# Side-chain edits in a minibinder against an HTH rpiR-type protein

The target was a bacterial HTH rpiR-type domain-containing protein.

Target sequence: MKLEEMAVTVNLSKKEQMIFDYVLRHREEAAVMTGAELAEAAGVGDTTVIRLARTLGFDSLKSFRRFLQEEALSVKQALNRSELPYEKIKNADCLALEEIPDAVRRQHASRAACDQVANGDDKYLRIAGMLIGAEKKYIAGFRNTAGLADYFTAVLSHVLENVRNVNRRDGFEDEAIDMGERDVLILFSLPRYSGHALTVAEMARRAGCPVIAFTDSVSSPVAKGAGITVVNQVDSFSFANSISSLALSMEIIVTLVGKLSGEKGRRRLEKLDEYMTKTGLY

Starting minibinder sequence: SEKEERKERIRMLLRFLEKLVRRAGELSEEERKEVEEIIKEIREIVKKDGDPEEIKKLLERILEIIKSSEGFDKDEAAFTAEVIVFLIFYHLDQ

This is the structural model for those sequences.
Amino acid sequence: MKLEEMAVTVNLSKKEQMIFDYVLRHREEAAVMTGAELAEAAGVGDTTVIRLARTLGFDSLKSFRRFLQEEALSVKQALNRSELPYEKIKNADCLALEEIPDAVRRQHASRAACDQVANGDDKYLRIAGMLIGAEKKYIAGFRNTAGLADYFTAVLSHVLENVRNVNRRDGFEDEAIDMGERDVLILFSLPRYSGHALTVAEMARRAGCPVIAFTDSVSSPVAKGAGITVVNQVDSFSFANSISSLALSMEIIVTLVGKLSGEKGRRRLEKLDEYMTKTGLY
Amino acid sequence: SEKEERKERIRMLLRFLEKLVRRAGELSEEERKEVEEIIKEIREIVKKDGDPEEIKKLLERILEIIKSSEGFDKDEAAFTAEVIVFLIFYHLDQ
């Protein structure tokens, strides 16, 4: 629960409100202050900080301070995806080599459960319908997501016409310039949020092209202008962001599109298979 | 400017780190003096727009001294120092 949401359900005294307002305006400072420093900065007595913590539902000043610290870190991590230097080393070093495969498997299962909460079934059905109904389907991904965009383009092309990859570091503008209101853009953007992805999102916005963003947070830069945001967990034991949540989302959408494309999709698959068989490209 | 704003944020965080160290009765006088000298060195590097990697190494050394000292509350003072260092790293990487 966010800090600002916690005060909505409680009655703060005048002095408690002063501390709460100070914390909202000065989150970084408040996260590193003692209770006494926070009281002084807000112009109140030390005991008022303890009372605020109790009023907000914390067991102690210690747990309230820990919450402030974790919220400040969470916001910075969402924007920059930086991890605490010590925590990052600790995550990698806490597992024996033999433990890593199973730890990663369990983390993958956890991401699948989180997907159900973050991305409801109706969201995936809407995305599939948009893909079926759009004239052109643009799939954009850069750097670490370029390969996923290439894969998605290839698989969707088995049943859909006019699926187009946008992934050139130089010349992506030429790939994207023809987006229009009858089209759809699928855009992958993970921390540290490529400037190329932001440019393509702006091109789509100006063209009236609906955007489906695949990203790590509803607060990411590309989510602000997107019609639909698919939220993908990227937490990992590794130095790199996890892509397994994106892979799950893509598999769900591909399955839905395959089914919804009906006889048209089936005929396209048959035509492709017949050509590949005749040419020996199998 | 954004550069000057980042330097001011780093200076503020260093002040809180210094206060945390001064309050740490668990640090020996030698340990406290060493950390204070390291903070002074970091301030000079920030003032000169020096190499951020040098700043990061010095901050990691401060954490080593703090975590090796007996008597620190691992749930509070050590974690707060880690938060301060993370926030400084964040501003250095901007």
């Amino acid at each position: 629960m966010k800090l600002e949401e916690m005060a909505v359900t409680v009655n703060l005294s005048k002095k408690e409100q002063m501390i709460f307002d100070y914390v909202l305006r000065h989150r970084e400072e408040a996260a590193v202050m003692t209770g006494a420093e926070l009281a002084e900065a807000a112009g109140v007595g030390d005991t008022t900080v303890i009372r605020l913590a109790r009023t907000l539902g914390f067991d102690s000043l210690k747990s309230f301070r820990r919450f402030l610290q974790e919220e400040a870190l969470s916001v910075k991590q969402a924007l920059n995806r930086s991890e605490l230097p010590y925590e990052k080393i600790k995550n990698a070093d806490c597992l024996a080599l033999e433990e890593i495969p199973d730890a990663v498997r369990r983390q993958h299962a956890s991401r699948a459960a989180c997907d159900q909460v973050a991305n409801g079934d109706d969201k995936y059905l809407r995305i599939a319908g948009m893909l079926i109904g759009a004239e052109k389907k643009y799939i954009a991904g850069f750097r670490n997501t370029a390969g996923l965009a290439d894969y998605f383009t290839a698989v969707l092309s088995h049943v859909l016409e006019n699926v187009r990859n946008v992934n050139r570091r130089d010349g992506f503008e030429d790939e994207a310039i023809d987006m229009g209101e009858r089209d759809v853009l699928i855009l992958f953007s993970l921390p540290r949020y490529s400037g190329h992805a932001l440019t393509v999102a702006e091109m789509a916005r100006r063209a009236g092209c609906p955007v489906i963003a695949f990203t790590d947070s509803v607060s990411s830069p590309v989510a602000k202008g997107a019609g639909i945001t698919v939220v993908n967990q990227v937490d990992s034991f590794s130095f790199a962001n996890s892509i397994s949540s994106l892979a799950l989302s893509m598999e769900i959408i591909v399955t839905l599109v395959g089914k919804l494309s009906g006889e048209k999709g089936r005929r396209r698959l048959e035509k492709l298979d017949e050509y590949m068989t005749k040419t020996g490209l199998y | 400017s954004e550069k000057e704003e980042r330097k001011e944020r780093i200076r503020m965080l260093l002040r809180f780190l210094e206060k945390l160290v001064r309050r740490a009765g668990e640090l020996s006088e030698e340990e406290r003096k060493e950390v204070e000298e390291i903070i002074k060195e970091i301030r000079e590097i920030v003032k000169k727009d020096g190499d951020p990697e040098e700043i990061k190494k010095l901050l990691e050394r401060i954490l080593e001294i703090i975590k090796s000292s007996e008597g620190f509350d691992k749930d509070e003072a050590a974690f707060t120092a880690e938060v301060i260092v993370f926030l400084i790293f964040y501003h250095l990487d901007q």

All structures and binding effects described here were computed rather than measured, and may be mistaken.

## The target's E28 and its surroundings

The first trial changed the binder from R to K at position 9, E to K at position 76 and L to I at position 87. The calculation strongly disfavored it. R9, in helix 1, had formed salt bridges with target E28 and E29. In helix 4, E76 had paired with target R65 and L87 had rested against target E28. The variant could not be placed reliably, but putting lysine opposite arginine plausibly turned an attraction into a repulsion.

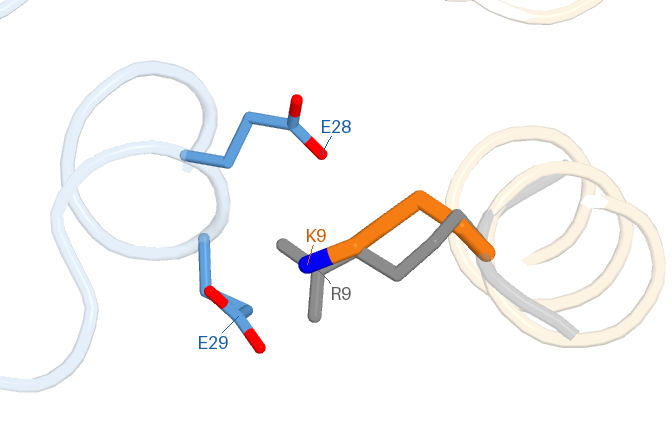
R to K at position 9, overlaid on the parent pose near target E28 and E29, with the old side chain gray, the new one orange and target residues blue. These views use one predicted model apiece and draw its polar contacts as dashes; the text goes by what most predictions agree on, which may be fewer bonds.

Editing F to E at position 86 and H to E at position 91, both in helix 4, gave a poorer predicted binder. F86 had lain against target L73 and K76, whereas glutamate only grazed L73. H91 had hydrogen-bonded to target E28, and its replacement brought two negative charges together. The binder's R9 also lost its salt bridge to E28.

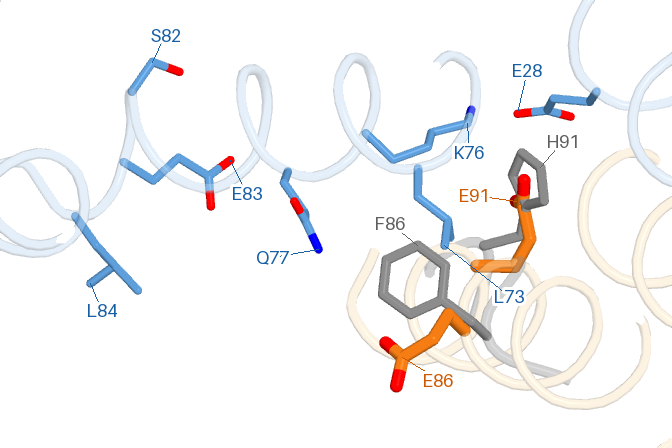
F to E at position 86 and H to E at position 91, with target E28, L73 and K76.

The next trial, F to L at position 16 and V to I at position 83, was predicted to bind much worse. F16 had covered target V32, M33 and E37 from helix 1, and V83 had met target Q69 and L73 from helix 4. No dependable pose emerged. Both edits preserved hydrophobicity, so shape may have mattered at one or both sites.

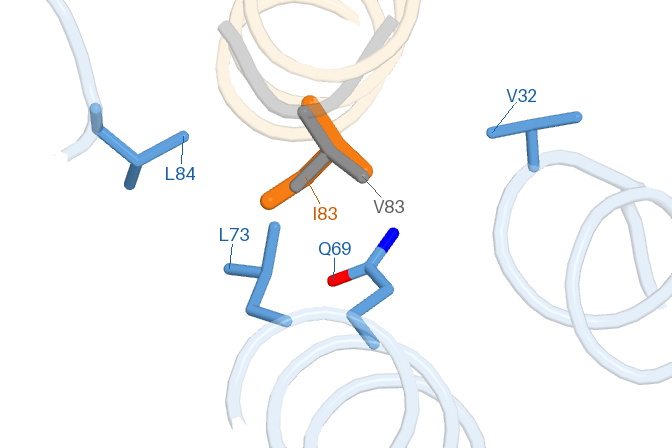
V to I at position 83, overlaid on the parent pose near target V32, Q69 and L73.

Combining F to M at position 89 with H to E at position 91 brought a predicted loss. Neither residue at 89 made lasting contact with the target. The binder's E91 found a salt bridge with target K76, but again sat close to target E28, and R9 again lost that partner. The repeated pattern suggested that an acid was unsuitable here.

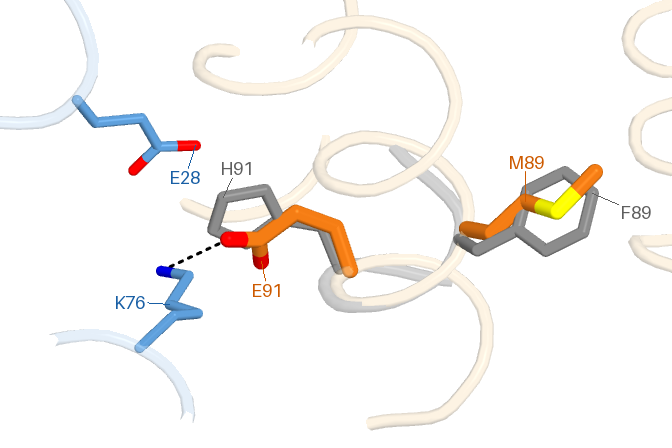
H to E at position 91 and F to M at position 89, with target E28 and K76.

## The flanks of helices 1 and 4

With R to E at position 23 and F to K at position 86, predicted binding was essentially unchanged, and the starting design remained the parent sequence. Helix 1 gave up the salt bridge from R23 to target E37, and the pose moved. The binder's K86 still lay against target L73, presumably through the hydrocarbon part of its side chain, although the contact with target K76 disappeared.

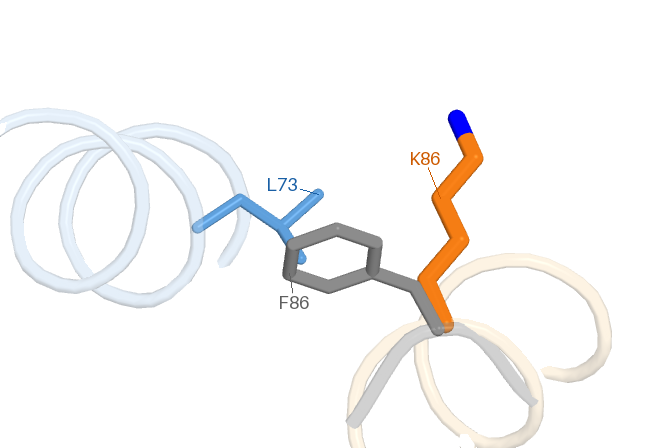
F to K at position 86, beside target L73.

A trial of R to D at position 9, L to W at position 87 and F to K at position 89 produced a large predicted loss. The calculation settled on no convincing arrangement. Aspartate would have faced target E28 and E29 with a like charge, and tryptophan may have been too bulky for leucine's place against E28. F89 had no stable contact to lose.

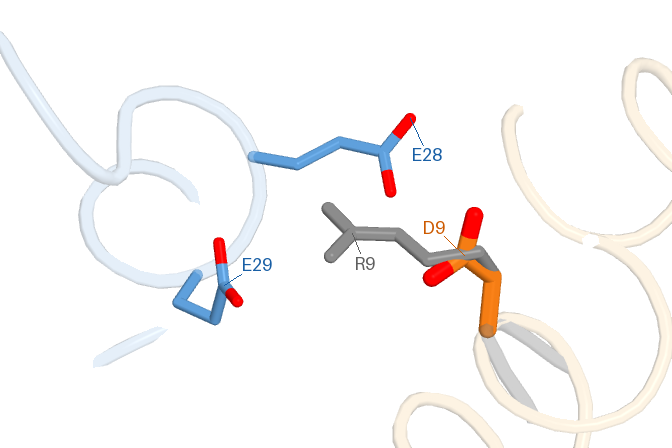
R to D at position 9, overlaid on the parent pose near target E28 and E29.

Changing F to D at position 79 and E to Q at position 82, both in helix 4, was about neutral in the calculation and was not retained. F79 had leaned on target R66 and Q69, while aspartate, in a shifted pose, only brushed R66. Position 82 had no persistent partner before or after. The phenyl ring therefore appeared dispensable.

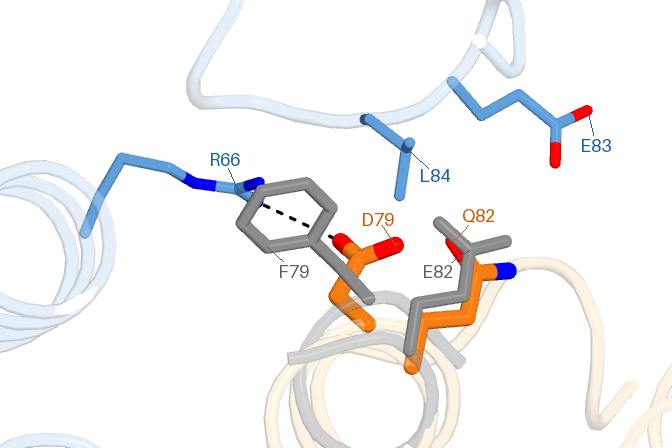
F to D at position 79 and E to Q at position 82, with target R66, E83 and L84.

## Around the target's V32 and R65

The variant with I to Q at position 84 and F to H at position 86 was a far poorer predicted binder. The binder's I84 had made a hydrophobic contact with target V32, and F86 had met target L73 and K76. No reliable complex was obtained. Since position 86 had accommodated lysine, a polar amide facing V32 was the likelier cause, though neither edit was tested alone.

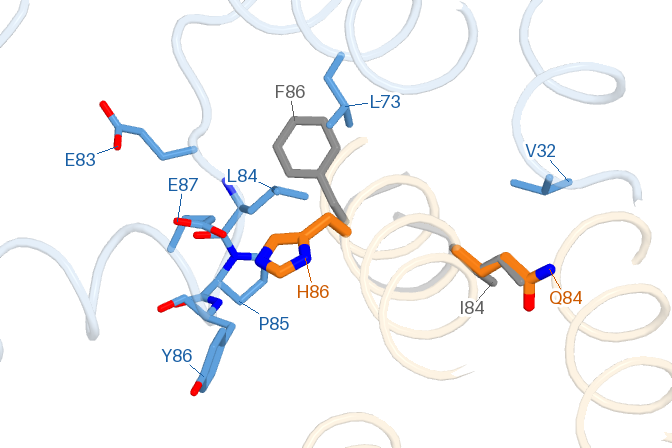
F to H at position 86 and I to Q at position 84, overlaid on the parent pose near target V32 and L73.

Together, L to D at position 13, E to I at position 76 and V to I at position 85 were predicted to impair binding severely. The variant's placement was unresolved. Isoleucine could not reproduce the salt bridge from binder E76 to target R65. L13 had only skimmed target E28 and V85 had no steady partner, so those edits might instead have disturbed the binder's own packing.

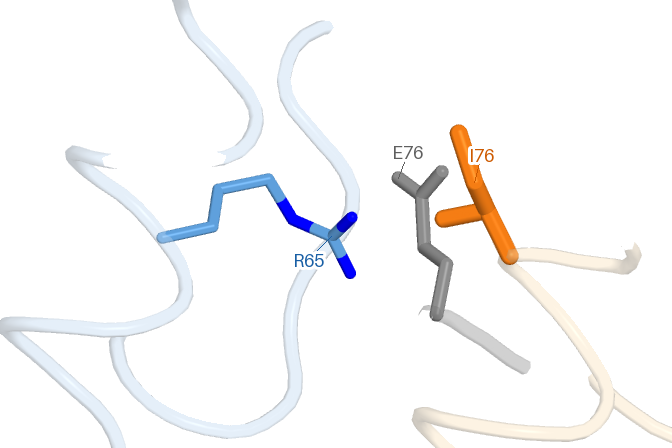
E to I at position 76, overlaid on the parent pose near target R65.

## The ends of helix 4

Editing F to H at position 79 and Y to L at position 90 was predicted to improve binding, and this variant became the parent sequence. H79 kept a ring against target R66 and added hydrogen bonds to R66 and Q69, which phenylalanine's side chain cannot form. Y90 had contacted only target K76, whereas L90 met K76 and Q77 and made a backbone hydrogen bond with target N80. The pose shifted, and binder H91 also reached target K76. Either edit, or both, could have supplied the gain.

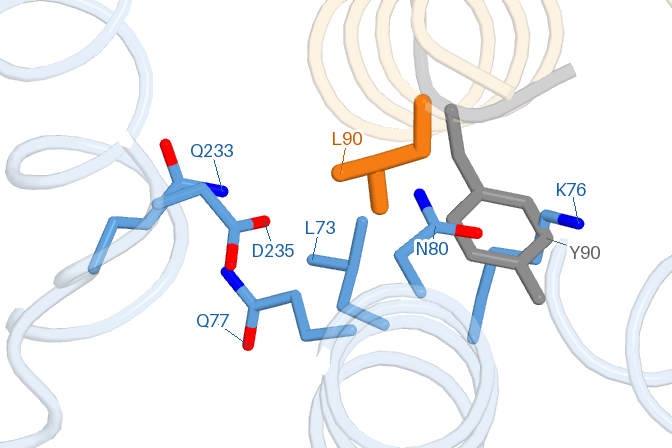
Y to L at position 90, with target K76, Q77 and N80.

The following trial, F to Y at position 16 and H to Y at position 91, left predicted binding much as it was. Y16 preserved the contacts with target V32 and M33. Y91 kept the hydrogen bond to target E28 but no longer lay against target K76. Binder E76 gained a salt bridge to target K62, while L87 lost target E28 and L90 lost target Q77. These changes may have offset one another, and neither edit was carried forward.

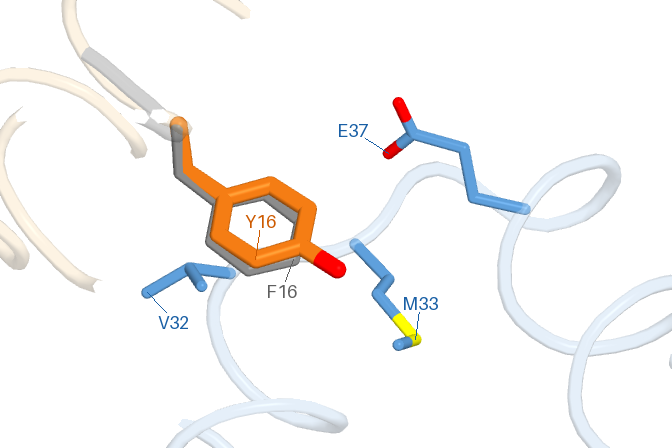
F to Y at position 16, with target V32, M33 and E37.

## Helix 3 and the edges of the site

Replacing R with L at position 23, E with Y at position 53 and F with Q at position 89 made no appreciable predicted difference, so the parent sequence stood. From helix 3, Y53 newly reached target L95, A103 and F237, while Q89 hydrogen-bonded to target S110. Salt bridges appeared from binder E60 to target R106 and from binder E76 to target K62 and R66. However, position 23 lost target E37 and L90 lost target Q77. A wider footprint did not ensure a better prediction.

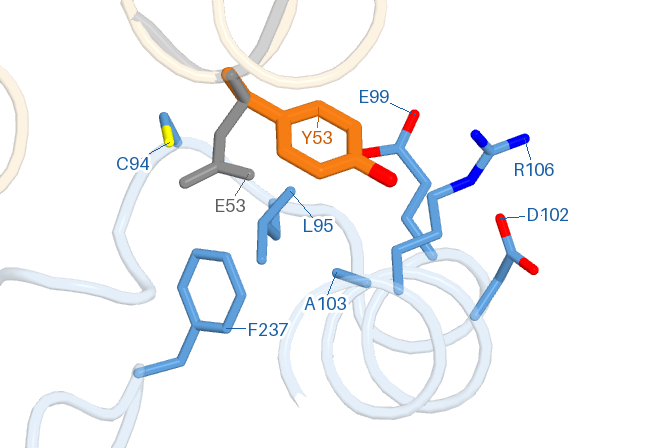
E to Y at position 53, with target L95, A103 and F237.

## The central faces of helices 1 and 4

The edits M to N at position 12, L to K at position 13 and V to M at position 83 were heavily disfavored by the calculation. The binder's M12 had rested on target E29, L13 had lightly touched target E28, and V83 had met target Q69. Without a credible pose, the cause remained uncertain. Position 13 had again received a charge and position 83 a larger side chain, either of which might have disrupted close packing.

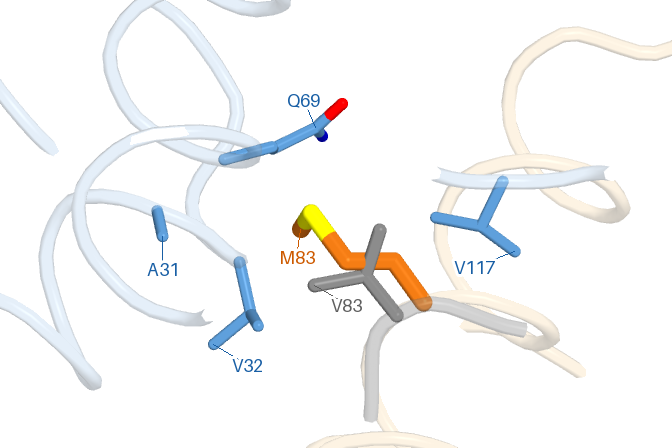
V to M at position 83, overlaid on the parent pose near target V32 and Q69.

A variant carrying H to K at position 79, L to Q at position 87 and L to A at position 90 was predicted to bind far worse. K79 exchanged hydrogen bonds with target R66 and Q69 for a salt bridge with target E70. Q87 hydrogen-bonded to the backbone of target E28 but lost target L73, and A90 retained only target K76. In the altered pose, binder H91 lost K76 too. New contacts from binder L13 and V83 apparently could not compensate for the thinner packing along the end of helix 4.

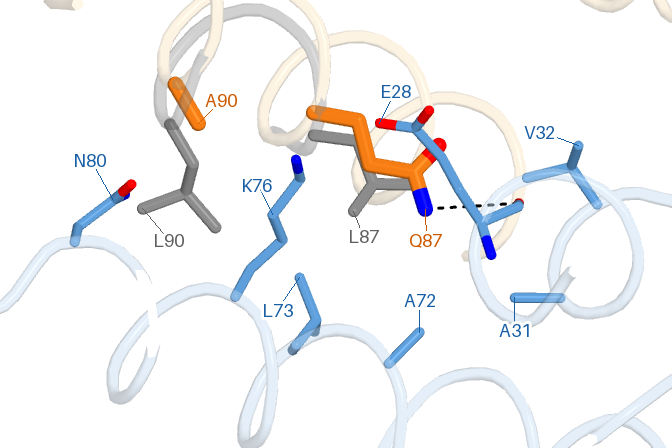
L to Q at position 87 and L to A at position 90, with target E28, L73, K76 and N80.

Changing E to Q at position 76, I to F at position 84 and F to Y at position 89 led to a steep predicted loss. No trustworthy pose was found. Glutamine removed the charge that had paired with target R65, and phenylalanine may have crowded target V32 where isoleucine had fitted. Position 89 had not been in steady contact.

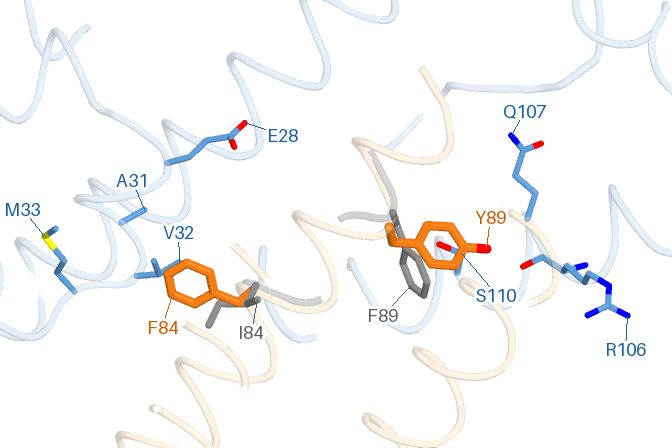
I to F at position 84 and F to Y at position 89, overlaid on the parent pose near target V32 and S110.

The combination of M to N at position 12, E to T at position 53 and T to H at position 80 was a much poorer predicted binder. N12 scarcely reached target E29, and position 53 remained unengaged. T80 had sat against target V32 and hydrogen-bonded to target R65 and Q69. Histidine kept V32 and R65 and bonded to the V32 backbone, but lost Q69. Binder L13 gained contacts with target E28 and V32, so the contacts only partly explained a loss this large.

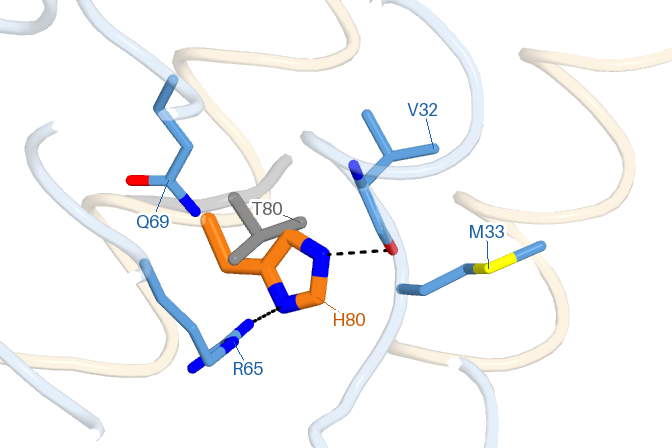
T to H at position 80, with target V32, R65 and Q69.

## Facing the target's L73 and K76

Editing E to K at position 2, F to K at position 86 and H to Y at position 91 yielded a predicted gain, and all three edits were kept. K2, in helix 1, only just reached target E83. In the parent sequence, F86 had lain against target C114 and V117, whereas K86 met target L73, as binder V83 now did too. Y91 preserved histidine's hydrogen bond to target E28 and its packing on E28 and K76. Closer coverage of L73 may have helped, but the edits at 86 and 91 had each appeared in a neutral trial, and none could be credited individually.

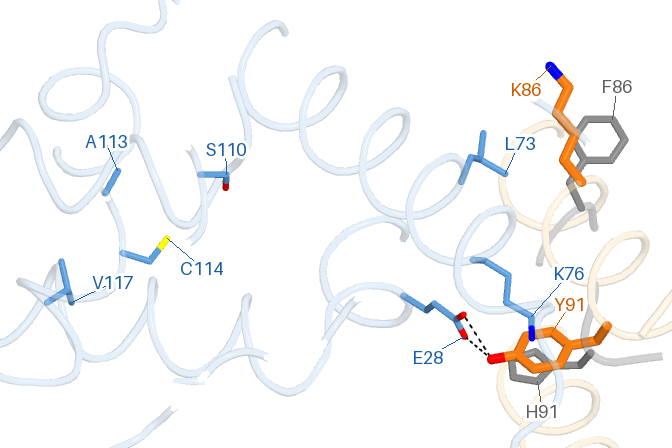
H to Y at position 91 and F to K at position 86, with target E28, L73, K76, C114 and V117.

## The interface as a whole

This last variant was the best overall, and was predicted to bind far better than the starting design, with a confidently modelled interface. It differed from the start by K2, H79, K86, L90 and Y91.

Final sequence: SKKEERKERIRMLLRFLEKLVRRAGELSEEERKEVEEIIKEIREIVKKDGDPEEIKKLLERILEIIKSSEGFDKDEAAHTAEVIVKLIFLYLDQ

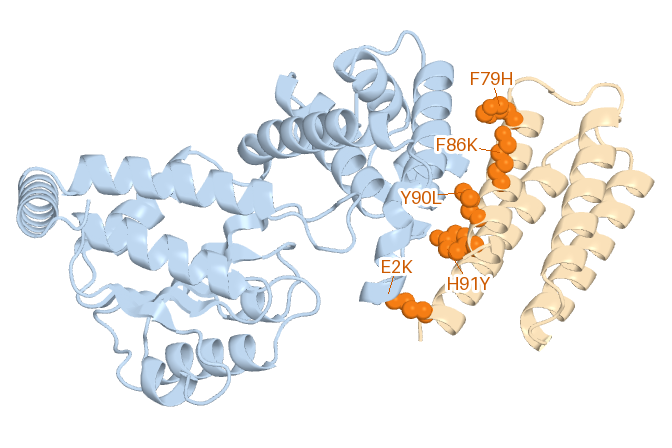
The final complex, with the target pale blue, the binder pale orange and side chains that differ from the start as orange spheres.

The predictions favored a binder that met the target through helices 1 and 4, with complementary charges around a closely fitted center. Binder R9 paired with target E28 and E29, and binder E76 with target R65. The center favored M12 against target E29, an aromatic residue at 16 over target V32 and M33, and compact T80, V83 and I84 against target V32, Q69 and L73. Along helix 4, the preferred design had hydrogen-bonding histidine at 79, lysine at 86, leucines at 87 and 90, and a neutral ring at 91 able to hydrogen-bond to target E28. The salt bridge from R23 to target E37 appeared dispensable.

The calculation disfavored variants that placed acids at 9 or 91 beside target E28, removed the acid at 76, put a charge at 13, or enlarged 80, 83 or 84. The same held for those with asparagine at 12, glutamine at 84 or any tested replacement of L87. Because every trial combined edits, these preferences remained inferences from predicted patterns.